Q: The target is a Toprim domain-containing protein from the TACK group: MQVSEQEILELKDFIFELNSMSNSVVVVEGKRDSNALRKLGYQGKILEFHRFGGMINFADAVVNYQRLIILFDRDRKGRTLTGKTIQLLQRRTKVDLSFKRKLRIITKGKIMFIEQLVSYESFLI

The starting binder is a nanobody, numbered sequentially along its chain: QLQLQESGPGLVKPSETLSLTCTVSGGSSDFIIYDWGWIRQPPGKGLEWIGDIDDGGSTAYNPSLENRVTISVDTSKNQFSLKLSSVTAADTAVYYCARDPFFPFAFGLDDVRGQGTLVTVSS

This is the structural model for those sequences.
Amino acid sequence: MQVSEQEILELKDFIFELNSMSNSVVVVEGKRDSNALRKLGYQGKILEFHRFGGMINFADAVVNYQRLIILFDRDRKGRTLTGKTIQLLQRRTKVDLSFKRKLRIITKGKIMFIEQLVSYESFLI
Amino acid sequence: QLQLQESGPGLVKPSETLSLTCTVSGGSSDFIIYDWGWIRQPPGKGLEWIGDIDDGGSTAYNPSLENRVTISVDTSKNQFSLKLSSVTAADTAVYYCARDPFFPFAFGLDDVRGQGTLVTVSS
């Protein structure tokens, strides 16, 4: 995979910024996504949507976090989960899409699934 | 400069299909980076997210509308579209096409939309 020096630098800054977020939690779809973020150096809290047994259970579990940083996949399922999360939680907690947007810009739209970020691991070491 | 422009009929009869097109000019590289879609504002009410689509045709829809809505994209024309079937008076609203149409409902997205077009559902 061809990865420019600028892309590597921007992704390092992304992880640093993500690690600096307080009173927040990162939300991904599943285990492979959370593993990918760990390999890139994210050390904060991660919640895996699929561990909650459905949208209502997820919403009840996350309502007390001050900020939800949503990093669902870009496929139809992940985009639908993003929309449902906003619709259900926007008045109860901060639903933050800024990191999802930044990641898509940094990777130039090449990443469909969060788990694909593991392909960057060797460039970040 | 990036511009979004809605086009389509402003009057639709009940039970028919509302059909709108958005033409994107300027910023053609944005088409692959961002999601594109539709929000609406019924008279006297807040904004409502309708749905979005990426450049590859993958969609997401508001669950309250998903059985009646279709969003399509034609990247060769820098256009995307909305079809909302079986309309009633409750679908009367100003319709906006937008880049990242979640922007009113979440943190971290810029407000980038067209001027809006009023669609009235009336016999």

Where does it sit?

A: On a mostly helical target surface with basic residues (R74, R79, R101, R104), hydrophobic I86 and L97, and a strand around V95. Every structure and outcome here is a computed prediction rather than a measurement, and real binding may differ.

Q: What does the binder edit G to S at position 108 do?

A: This CDR3 glycine grazes target S98. Serine ranks worse. It makes no lasting contact, and CDR1's backbone hydrogen bonds shift from target R101 and R104 to R74. The loop may need glycine's flexibility.

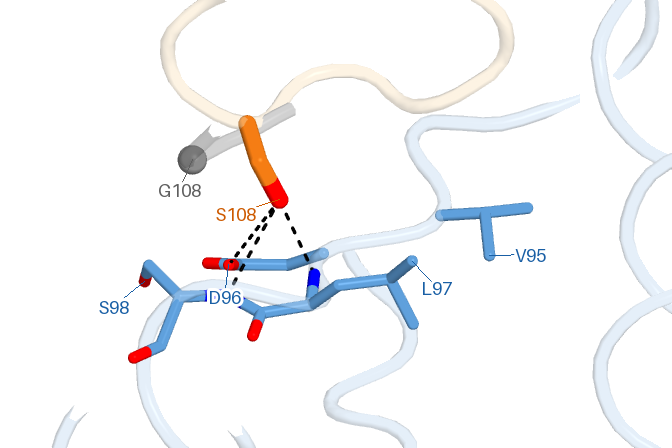
G (gray) to S (orange) at position 108, with target V95, D96, L97 and S98 (blue). Only one of the repeated predictions is pictured each time, with dashes for its possible hydrogen bonds; the text goes by what most predictions agree on, which may be fewer bonds.

Q: And Y to I at position 34?

A: The CDR1 tyrosine rests against target R101. The edit is predicted to be harmful. Isoleucine only brushes target R104, and binder R99 nears target R101, suggesting lost packing and charge repulsion.

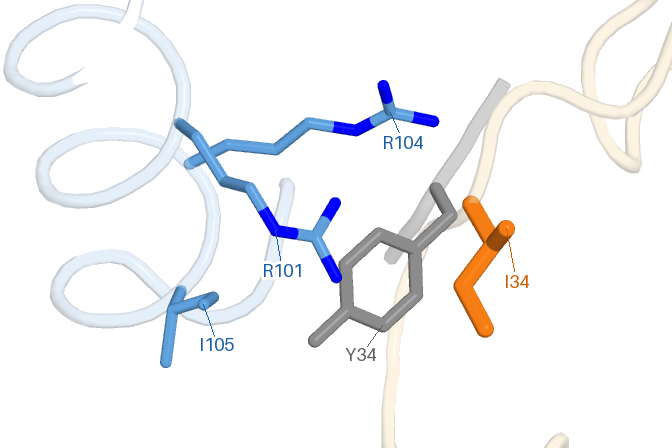
Y to I at position 34, with target R101, R104 and I105.

Q: What about I to E at position 32, D to S at 52 and G to T at 108?

A: I32's backbone hydrogen-bonds to target R104, D52 in CDR2 salt-bridges target R79, and G108 grazes target S98. This round ranks far worse, with no reliable placement. Losing the bridge may contribute.

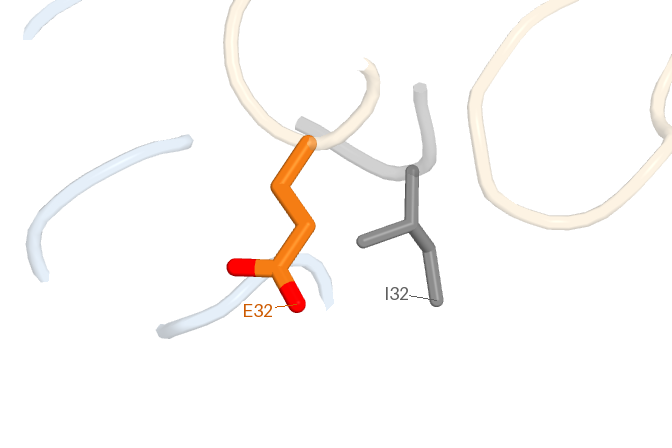
I to E at position 32, with no target residue near enough to draw.

Q: F to L at position 102?

A: This CDR3 ring lies against target G83 and I86. Leucine ranks better, giving the current lead. It keeps both contacts and adds target T82, although binder N62 loses its hydrogen bond to target Q87. A smaller, branched hydrophobe probably fits this helix more snugly.

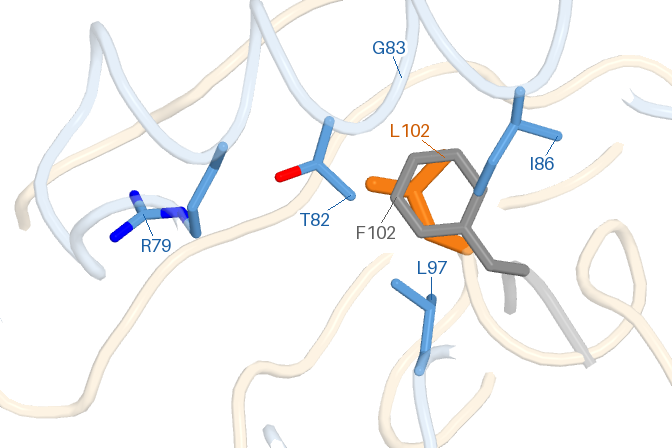
F to L at position 102, with target R79, T82, G83, I86 and L97.

Q: On that lead, D to E at position 100, F to Y at 105 and A to W at 106?

A: In CDR3, D100 pairs with target R101 and R104, F105 skims target I86 and Q90, and A106 meets target L97. The set is predicted to be strongly deleterious, leaving the docking uncertain. Tryptophan may overfill alanine's space, but no edit is isolated.

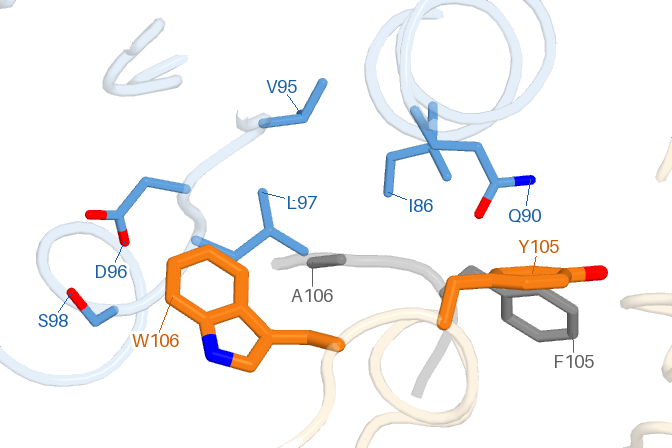
A to W at position 106 and F to Y at 105, overlaid on the earlier pose, with target I86, Q90 and V95 to S98.

Q: T to Q at position 59?

A: The CDR2 threonine lightly touches target R76 and R79. Glutamine ranks worse despite gaining a backbone hydrogen bond to target R76, so the contacts don't explain it.

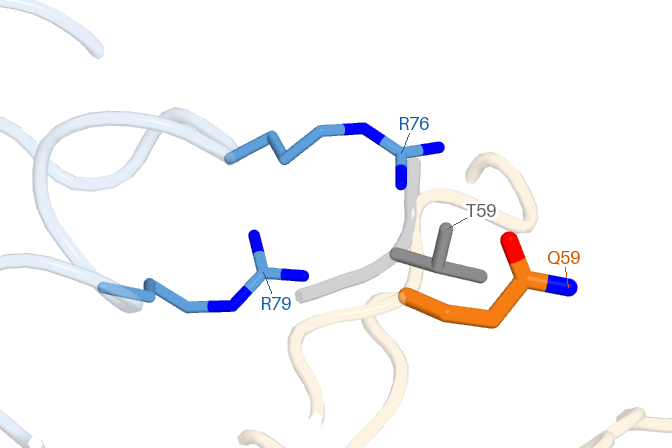
T to Q at position 59, with target R76 and R79.

Q: How about F to L at position 105, F to G at 107 and D to A at 111?

A: F105 skims target I86 and Q90, while F107 lies against target R67 and K94 and pairs backbones with target V95. D111 has no steady partner. The combination is predicted to be harmful. L105 still skims, but G107 and A111 hold nothing, and binder L109 leaves target L97. New framework contacts with target T80 apparently cannot compensate.

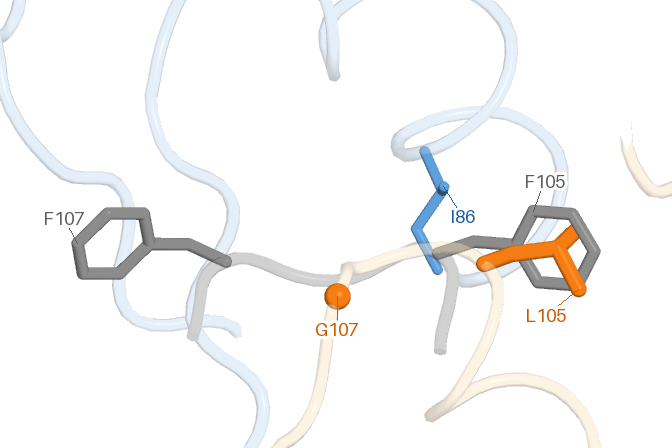
F to G at position 107 and F to L at 105, the old binder overlaid on the new pose, with target I86.

Q: I to K at position 33, A to Q at 60 and D to S at 111?

A: I33 nestles against target R104, I105 and K108, its backbone bonded to target R74. A60 meets target R79, and D111 is unengaged. The variant ranks far worse. Q60 adds a hydrogen bond to target G83's backbone, but K33 has only a backbone bond to target R101. Lysine plausibly suits these basic surroundings poorly.

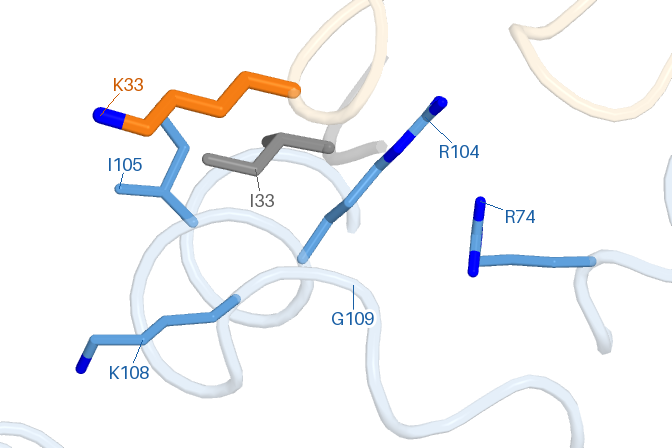
I to K at position 33, with target R74, R104, I105, K108 and G109.

Q: Y to T at position 34, D to Q at 52 and D to Y at 110?

A: Y34 contacts target R101 and, through its backbone, R74. D52 bridges to target R79, and D110 grazes target R101. These edits are predicted to be very harmful, and no trustworthy pose emerges. Removing two acids may weaken attraction to the basic site.

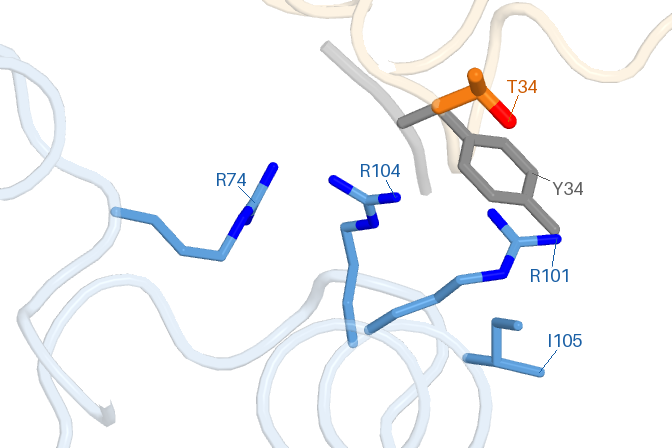
Y to T at position 34, with target R74, R101, R104 and I105.

Q: I to D at position 32, D to Q at 35 and F to Q at 105?

A: I32 contacts target R74 and G109, D35 salt-bridges target R74 and R104, and F105 skims target I86 and Q90. The result ranks far worse and cannot be placed confidently. Neutralizing position 35 is one possible cause.

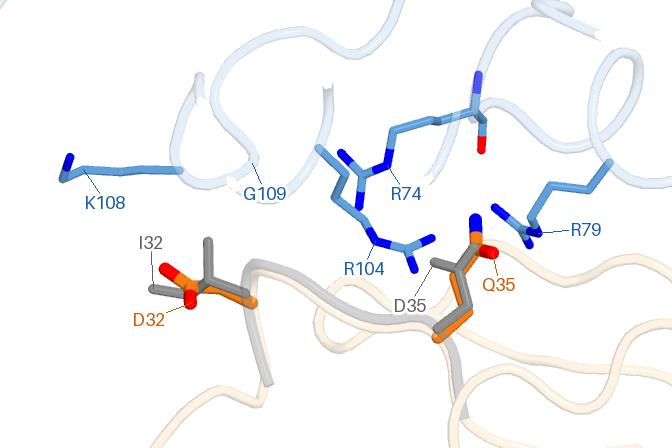
D to Q at position 35 and I to D at 32, with target R74, R79, R104, K108 and G109.

Q: D to E at position 35, A to Y at 60 and F to W at 105?

A: D35 holds target R74 and R104, A60 meets target R79, and F105 brushes target I86 and Q90. This round is predicted to be highly deleterious, without a dependable pose. The charge is preserved, so crowding by the larger rings seems likelier.

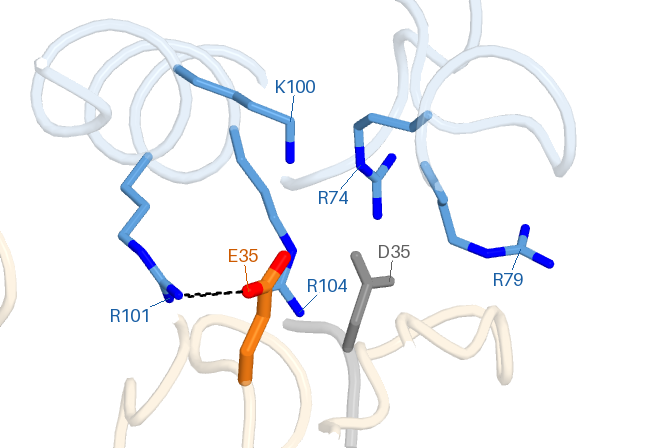
D to E at position 35, with target R74, R79, K100, R101 and R104.

Q: D to I at position 111 alone?

A: This CDR3 aspartate has no stable target contact. Isoleucine ranks far worse and has none either. Contacts offer no explanation, though aspartate might support the loop's shape or the binder's overall charge.

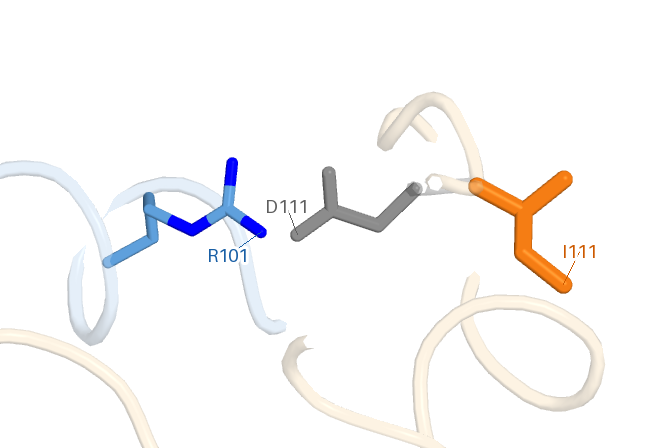
D to I at position 111, with target R101.

Q: D to E at position 35, F to L at 105 and L to G at 109?

A: D35 bridges target R74 and R104, F105 brushes target I86 and Q90, and L109 rests on target L97 and S98. The trio is predicted to be beneficial and joins the current lead. E35 keeps both bridges and also meets target R79, L105 stays peripheral, and G109 lets go. Binder T59 gains a backbone bond to target R76. Glutamate's reach may help, but the credit cannot be divided.

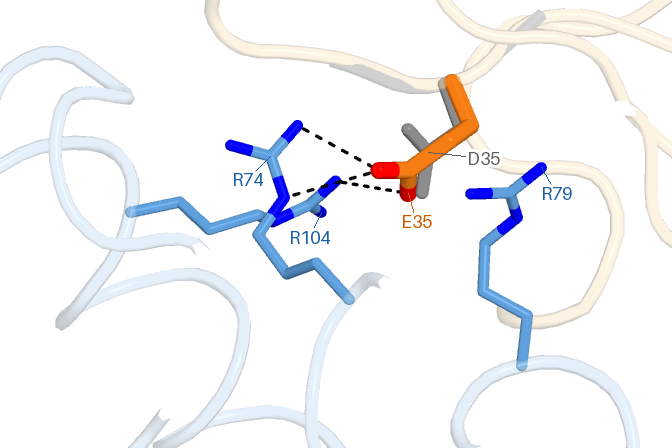
D to E at position 35, with target R74, R79 and R104.

Q: I to L at position 33, with F to G at both 103 and 107?

A: I33 contacts target R74, R104, I105 and K108. F103 covers target L97, R101 and R104, and F107 engages target R67, K94 and V95. This ranks worse than the current lead. L33 retains only target K108, and G103 just grazes target L97. G107 pairs backbones with target V95 and L97, which seemingly cannot replace the lost packing.

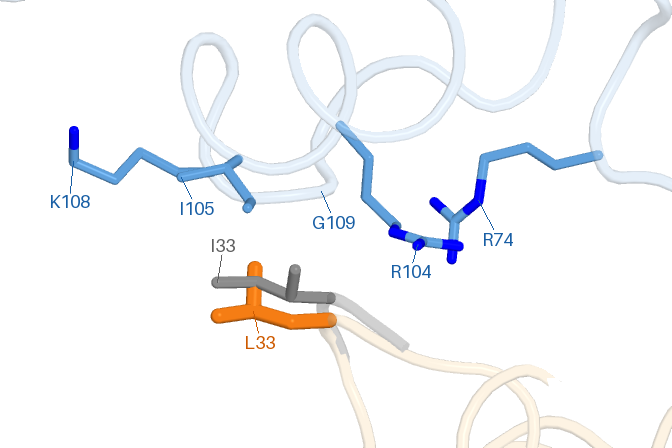
I to L at position 33, with target R74, R104, I105, K108 and G109.

Q: I to S at position 32?

A: Isoleucine touches target G109, and its backbone bonds to target R74. Serine is predicted to be neutral, so the current lead stays. Both contacts fade and binder D100 loses its bridge to target R101, while binder F107 gains a backbone bond with target L97, perhaps offsetting the losses.

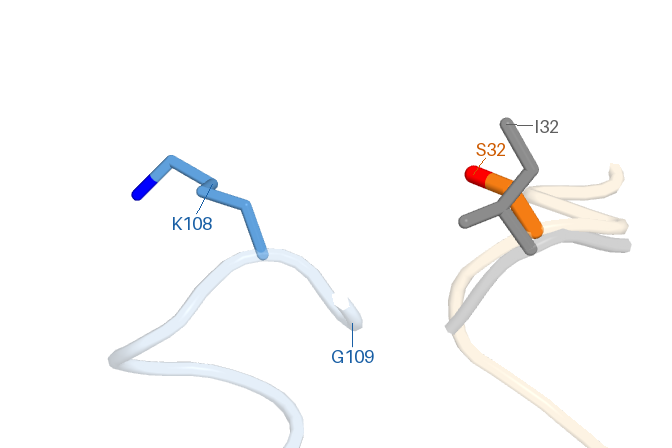
I to S at position 32, with target K108 and G109.

Q: Which design is best overall?

A: The one carrying E35, L102, L105 and G109, which ranks far better than the start and has a confidently predicted interface: QLQLQESGPGLVKPSETLSLTCTVSGGSSDFIIYEWGWIRQPPGKGLEWIGDIDDGGSTAYNPSLENRVTISVDTSKNQFSLKLSSVTAADTAVYYCARDPLFPLAFGGDDVRGQGTLVTVSS

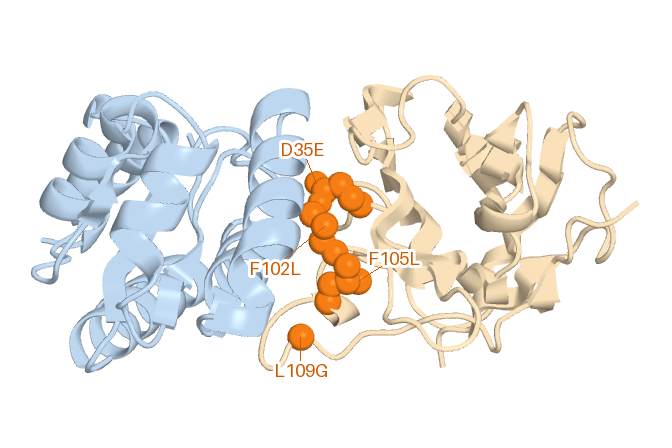
The final complex, with the target pale blue, the binder pale orange and side chains that differ from the start as orange spheres.

Q: What does this target want from a binder?

A: The predictions favor acids at binder positions 35, 52, 54 and 100, facing target R74, R79, R101 and R104. They also favor hydrophobic packing: I33 against target I105 and K108, leucine at 102 against target T82, G83 and I86, F103 over target L97, and F107 beside the target strand it pairs with.

They lean toward keeping binder Y34, T59, G108 and D111, where single edits rank worse, while position 32 tolerates serine. Removing acids, adding positive charge at 33, stripping the rings at 103 and 107, or putting bulky residues at 60 and 106 all look best avoided, though that evidence comes mostly from combined edits.